# A nanobody meets an S4 domain

## The starting interface

Our starting design is a 120-residue nanobody, modelled against an RNA-binding S4 domain-containing protein from Actinomycetes.

Here is the target: MSADETLEVPIRDESIRLGQLLKLAGVVENGALAREVIEAGAVNVGGEVENRRGRQVAPGETVLFDGEEFGLPTVELTPVQE

And here is the binder: DVQLVESGGGLVQAGGSLRLSCAASGFTSRDLWLYWGRQAPGKGREWVSFIRVASGSPAYASSVKGRFTISRDNAKNTLYLQMNNLKPEDTALYYCAKLYLLNSRLHLSWGQGTQVTVSS

This is the structural model for those sequences.
Amino acid sequence: MSADETLEVPIRDESIRLGQLLKLAGVVENGALAREVIEAGAVNVGGEVENRRGRQVAPGETVLFDGEEFGLPTVELTPVQE
Amino acid sequence: DVQLVESGGGLVQAGGSLRLSCAASGFTSRDLWLYWGRQAPGKGREWVSFIRVASGSPAYASSVKGRFTISRDNAKNTLYLQMNNLKPEDTALYYCAKLYLLNSRLHLSWGQGTQVTVSS
């Protein structure tokens, strides 16, 4: 499924923790909310639901914020090396 | 507790403009996205525009990009949709909705909607 929107997130390191990616992309305001979104099963990495906010995500991996259950847009988050 | 009330719909000629309002009881950081959606008679619901609460960034469906503008006024707890250059195919029931977290689960709430009718 193609995403309705793609957000590129600049990162300094070779990877970024999933929870931090959500915060930097503006999906959530803080880390505690990032954890709740991830626990809610709304985030996919590589086509599978991810439940660990510490999952390292690198450029080239597909991260989706998936609103499909609600008939809402999907958003792809793409880390990009600075 | 979530109450969403839309207003500002009506009958307008093609090429015209309307501004929709969605009054809410309050927005918090647990409200992730605020939406405008629409449903034409005999058709499914489609999203029109949304705004991410944390960043304030908007997004638009391709059918309305460049014509519609989503915005919000935090002091008034109100979401807006400015609709310009309206077309007959924009005729629909327009509703606002929010996606929010409660008890580590995502929930969607929406209002009753406001009718927009665009005559040719």

Nothing here is measured: structures and binding effects alike are computational predictions. Numbering runs sequentially along each chain, without an antibody scheme.

The binder covers a hydrophobic patch made of target F65, F70, L72, P73 and V75, using W33 and Y35 in CDR1, framework W47, F50 in CDR2, and L99, L106 and L108 in CDR3. Along a target helix, binder R30 forms a salt bridge with target E36, with binder L101 and S104 also in contact. In CDR2, R52 pairs with target E5, and A54 rests against a target loop.

Each variant makes substitutions in the best design so far and is compared with it.

## The target's loop and acidic side chains

We begin in CDR2, where A54H is predicted to weaken binding. The alanine lies against target G26, V28 and E29, and with histidine the complex cannot be placed reliably. A ring may be too bulky so close to this loop, though that is an inference. A54 stays.

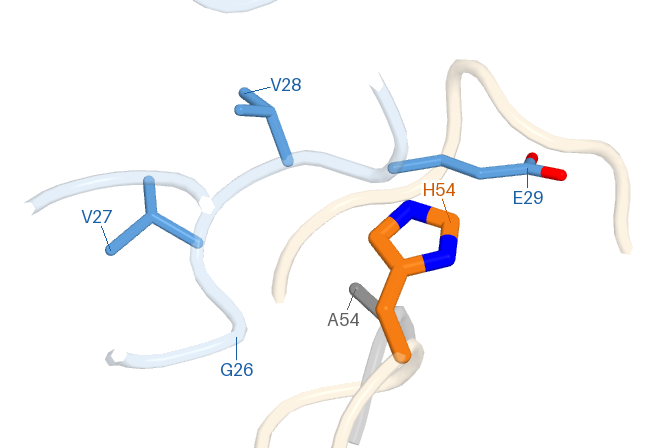
Binder A54H beside target G26, V27, V28 and E29, with the old side chain gray, the new one orange and target residues blue. In every panel, a dashed line is a polar contact in that particular model; the text goes by what most predictions agree on, which may be fewer bonds.

If we make S104N in CDR3, the starting design is expected to remain the better binder. Serine has a backbone hydrogen bond with target E36 and another hydrogen bond with target E39. Asparagine is also polar, but its longer reach may not suit that geometry. The variant's pose is too uncertain to tell, and we leave it behind.

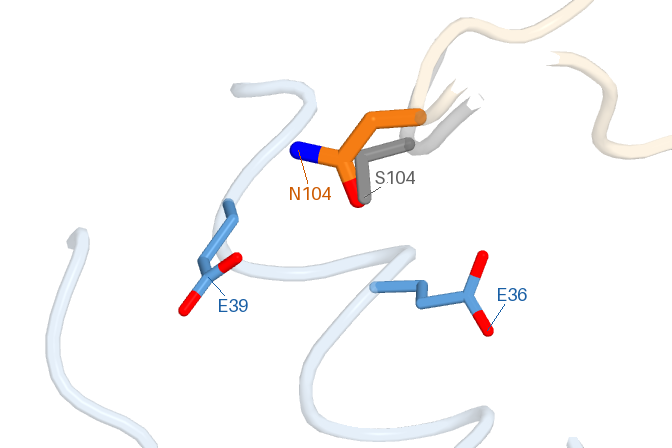
Binder S104N with target E36 and E39.

With R52V+A54S in CDR2, the predicted hold on the target loosens greatly. Valine cannot reproduce arginine's salt bridge to target E5 and has less reach toward target L7, while serine brings a hydroxyl to the loop where alanine sat. No dependable pose emerges, and we cannot divide the blame. Neither substitution is kept.

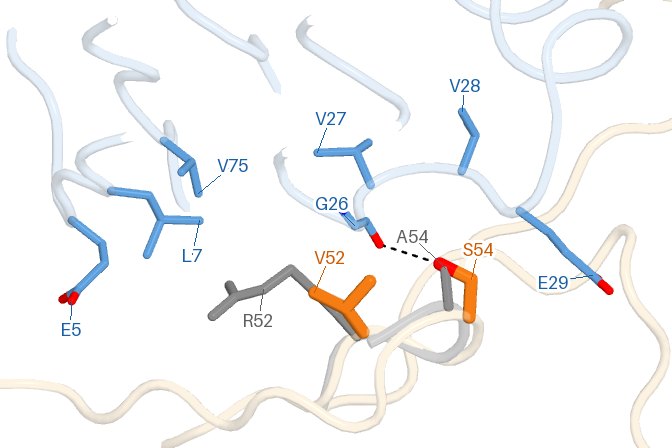
Binder R52V+A54S with target E5, L7, G26 to E29 and V75.

At the same positions, R52K+A54L sharply weakens computed binding. Lysine keeps the positive charge that faced target E5, though not arginine's broad, flat tip, and leucine adds bulk beside the target loop. The new contacts are uncertain, but keeping the charge is evidently not enough in this pair. We still have the starting design.

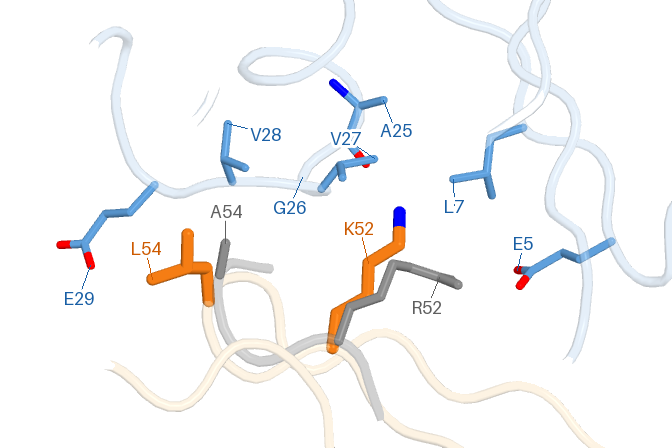
Binder R52K+A54L, overlaid on the earlier design's pose, with target E5, L7 and A25 to E29.

## Around the hydrophobic patch

If W33Y+F50R goes ahead, the starting design remains by far the better predicted binder. In CDR1, W33 covers target F65 and V75, and in CDR2, F50 leans on target P73. The variant, which finds no reliable placement, offers this greasy surface a hydroxyl and a charge. Burying them could be costly, and both substitutions are dropped.

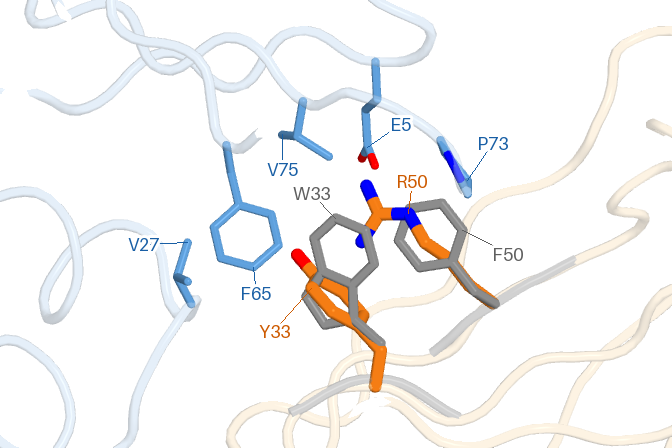
Binder W33Y+F50R, overlaid on the earlier design's pose, with target E5, V27, F65, P73 and V75.

With L99V+L106A in CDR3, the modelled grip becomes much looser. Binder L99 touches target F65, F70 and L72, and binder L106 adds a contact on that same F70. Shortening both probably leaves the patch poorly covered, although we have no trustworthy pose to confirm it. Both leucines stay.

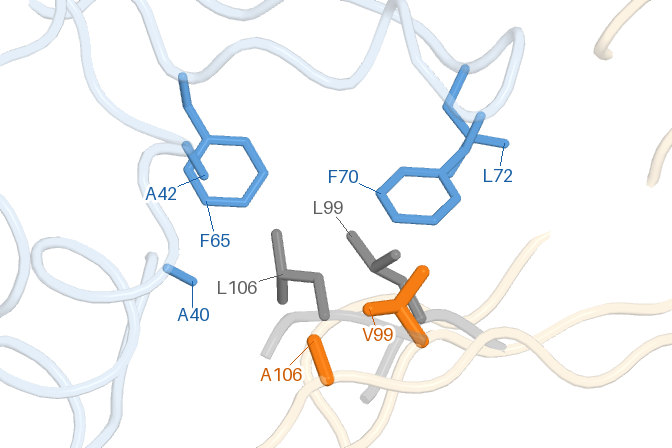
Binder L99V+L106A, overlaid on the earlier design's pose, with target A40, A42, F65, F70 and L72.

Across CDR2 and CDR3, R52F+L108T is predicted to strengthen binding. Phenylalanine gives up the salt bridge to target E5 and settles among target L7, V27 and V75. Threonine keeps the contact with target F70 but loses target L72. Nearby, binder F50 gains target E5 and V75, and binder S55 meets target G26.

Notice that a site holding a salt bridge can also have nonpolar walls. Filling it with a ring plausibly explains the gain, but the substitutions arrive together, so neither gets sole credit. We carry both forward.

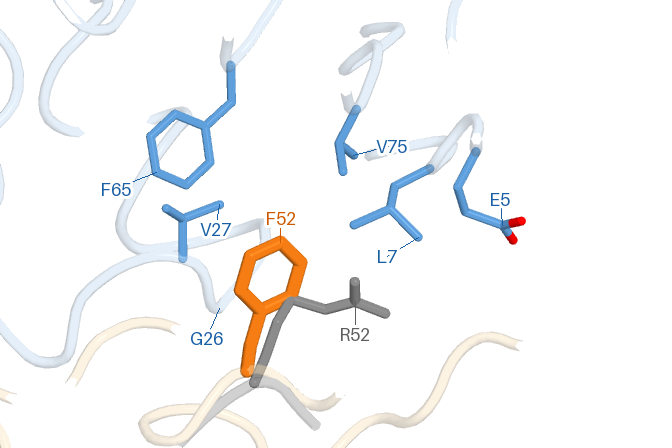
Binder R52F with target E5, L7, G26, V27, F65 and V75.

If we now add R30G+L99V, in CDR1 and CDR3, the best design so far is expected to bind far better than the variant. Glycine gives up both the salt bridge to target E36 and the contact with target L33. Valine reaches target L72 but no longer F65 or F70. Binder Y35 gains a hydrogen bond to the backbone of target G71, while binder W33, L101 and T108 all lose packing. The cost may come from both helix and patch, and we discard the pair.

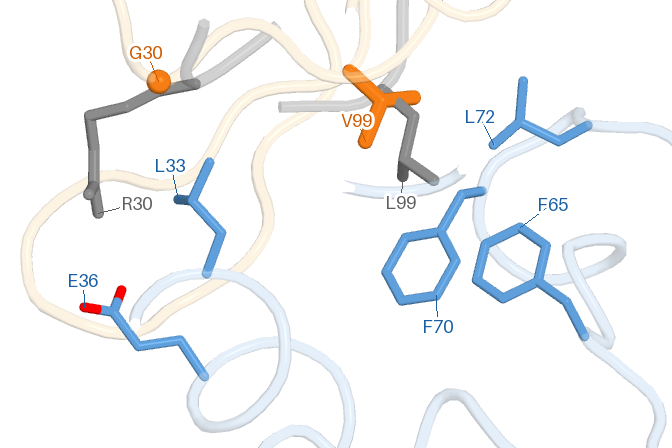
Binder R30G+L99V with target L33, E36, F65, F70 and L72.

Provided W33I is present in CDR1, the predicted hold tightens. Tryptophan at this stage touches target F65, P73 and V75, whereas isoleucine touches only F65, so the contacts alone do not explain the gain. Perhaps a compact hydrophobic side chain lets the surfaces fit more easily. I33 joins F52 and T108 in the best design so far.

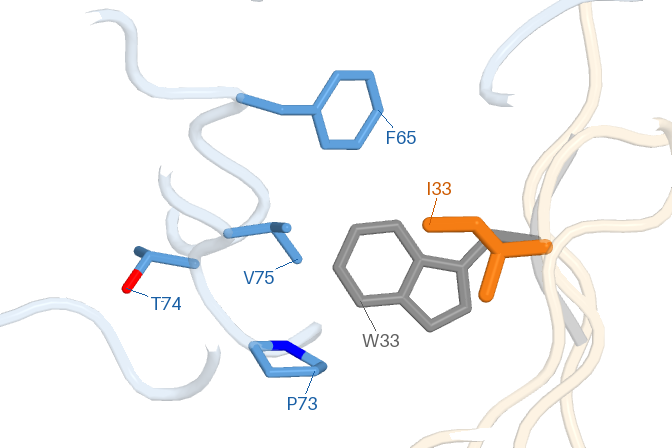
Binder W33I with target F65, P73, T74 and V75.

## CDR2 and the target's helix

In CDR2, A59N leaves predicted binding about as it is. Either side chain lies against target E5, and in the variant binder W47 touches that glutamate too. The amide picks up no hydrogen bond to the target, which may be why it adds so little. We keep alanine.

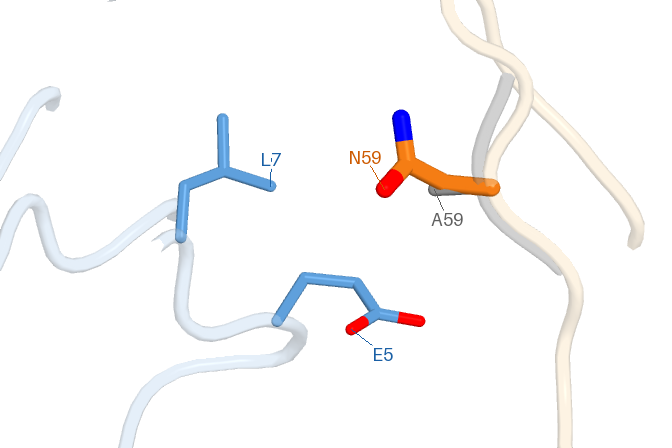
Binder A59N with target E5 and L7.

If R30H+F52M goes ahead, in CDR1 and CDR2, the best design so far remains the stronger predicted binder. Histidine still meets target L33 but lacks the salt bridge to target E36. Methionine keeps phenylalanine's contacts with target G26 and V27 but misses V75. Elsewhere, binder I33 and Y35 gain contacts, binder W47 shifts from target D4 to E5, and binder F50 loses that glutamate. Losing either the charge or the phenyl ring could account for the result, and neither substitution is kept.

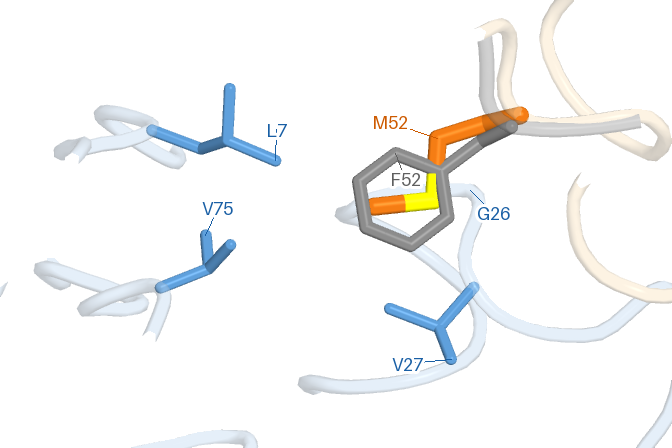
Binder F52M with target L7, G26, V27 and V75.

With L101V+S104Y in CDR3, the binder's hold is computed to tighten. Valine stays on target E36 and V37 while letting go of L33. Serine's hydrogen bonds at this stage go to target E36; tyrosine keeps the backbone one and lies along target R35, E36 and E39. Charged side chains have carbon stems, and a broad ring may profit by resting on them.

Binder I33 and F50 also reach target L72, and binder Y35 bonds to the backbone of target F70, while contacts with target D4 and A40 drop away. The gain belongs to the pair, and both go forward.

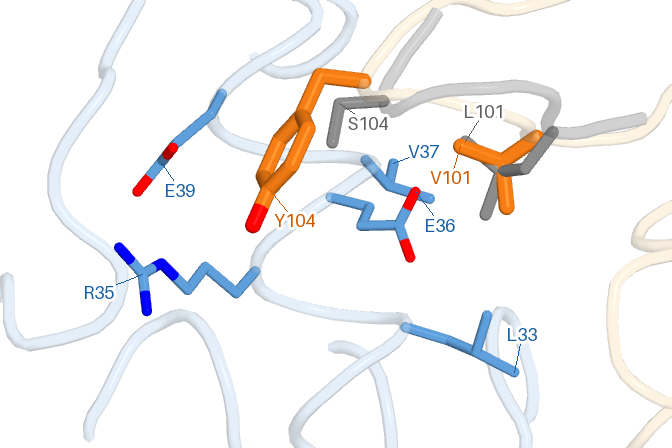
Binder L101V+S104Y with target L33, R35, E36, V37 and E39.

Back in CDR2, S55T leaves modelled binding essentially unchanged. Serine rests on target G26, which threonine only grazes. Binder F52 loses target V75 as binder L106 gains target F65, so these small shifts may cancel. Serine stays.

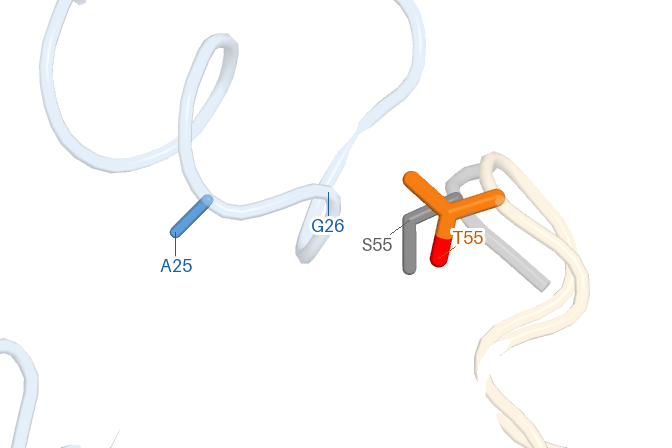
Binder S55T with target A25 and G26.

## Across the patch and the helix

If we make L99Y in CDR3, the best design so far is predicted to be much the better binder. Tyrosine touches target F65, F70 and L72, just as leucine does. But binder Y35 loses its hydrogen bond to the backbone of target F70, and binder F50 comes off target L72. The larger, more polar side chain may disturb its neighbours: having the same partners does not guarantee the same fit. We keep leucine.

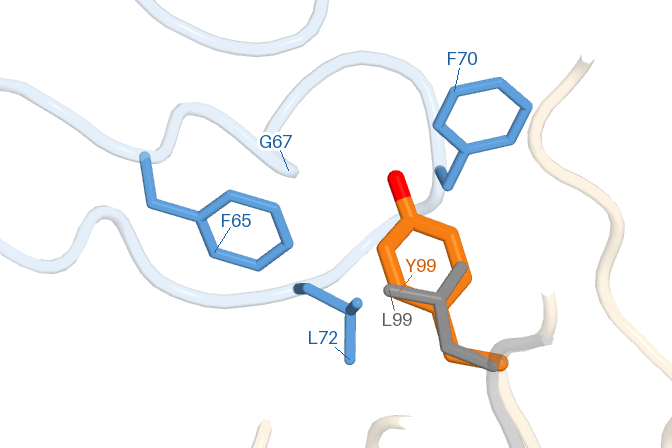
Binder L99Y with target F65, G67, F70 and L72.

With V101K+Y104H, also in CDR3, the expected hold loosens greatly. You might think lysine would suit an acidic helix, yet it forms no salt bridge, touching target L33 and E36 and giving up V37. Histidine only brushes target E36, where tyrosine lay along the helix. Binder R30 loses its salt bridge, binder S29 its contact and binder Y35 its hydrogen bond. New contacts with target D4 and P73 apparently do not compensate, and the pair is dropped.

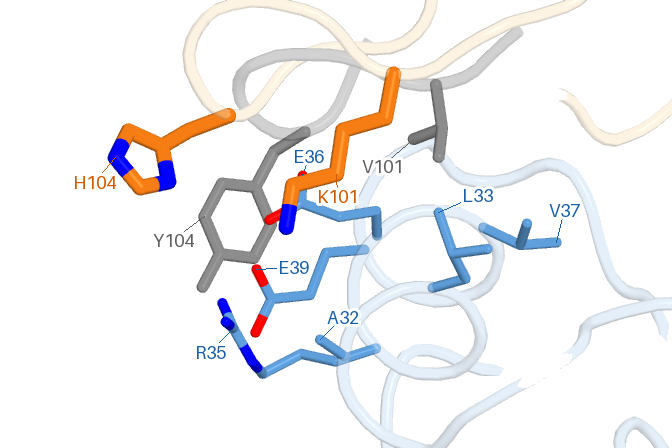
Binder V101K+Y104H with target A32, L33, R35, E36, V37 and E39.

In CDR1 and CDR2, R30S+F52V is predicted to weaken binding severely. Serine loses the salt bridge to target E36 and scarcely reaches target L33. Valine touches target V27 alone, where phenylalanine spans L7, V27 and V75. Binder L32 gains contact with the helix, binder V101 shifts along it, and binder S29 and A59 lose their contacts. Both new side chains seem too short for their sites, and neither is kept.

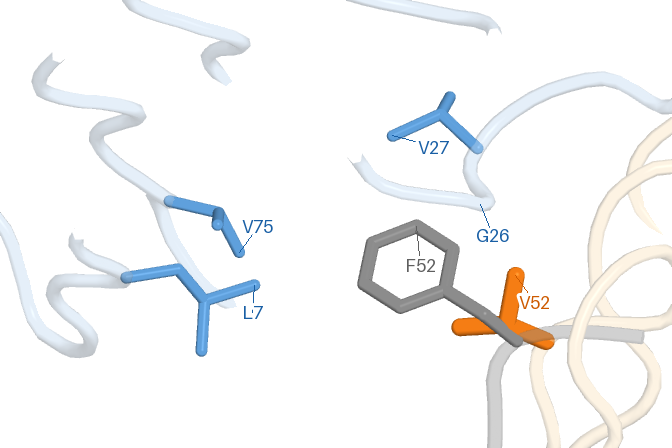
Binder F52V with target L7, G26, V27 and V75.

## The whole interface

The best design overall carries W33I+R52F+L101V+S104Y+L108T. It is predicted to bind far better than the starting design, and its interface is modelled with confidence.

Here is its sequence: DVQLVESGGGLVQAGGSLRLSCAASGFTSRDLILYWGRQAPGKGREWVSFIFVASGSPAYASSVKGRFTISRDNAKNTLYLQMNNLKPEDTALYYCAKLYVLNYRLHTSWGQGTQVTVSS

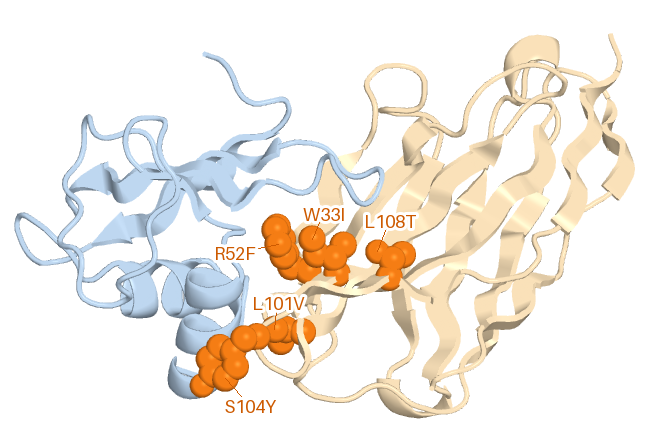
The final complex, with the target pale blue, the binder pale orange and side chains that differ from the start as orange spheres.

So what does this target want? On its hydrophobic patch, the predictions favor nonpolar side chains of well-matched size. The clearest cases are binder I33 and L99, where single substitutions put isoleucine ahead of tryptophan and leucine far ahead of tyrosine. Binder Y35, W47, F50 and L106 complete the cover, while T108 ends with no steady contact. Among target L7, V27 and V75, the favored designs place phenylalanine at binder position 52.

Along the helix, the predictions favor binder R30 for its salt bridge to target E36, together with a compact hydrophobic residue at binder position 101 and tyrosine at 104. These preferences, like that for F52, come from paired substitutions. Against the target loop they favor a small alanine at binder position 54, while 55 and 59 tolerate the modest changes tried.

The predictions argue against adding bulk at binder position 54, shrinking or enlarging L99, shortening the side chain at 52 or giving up R30. Nor do they reward the variants that add positive charge at 50 or 101, however acidic the nearby target surface looks.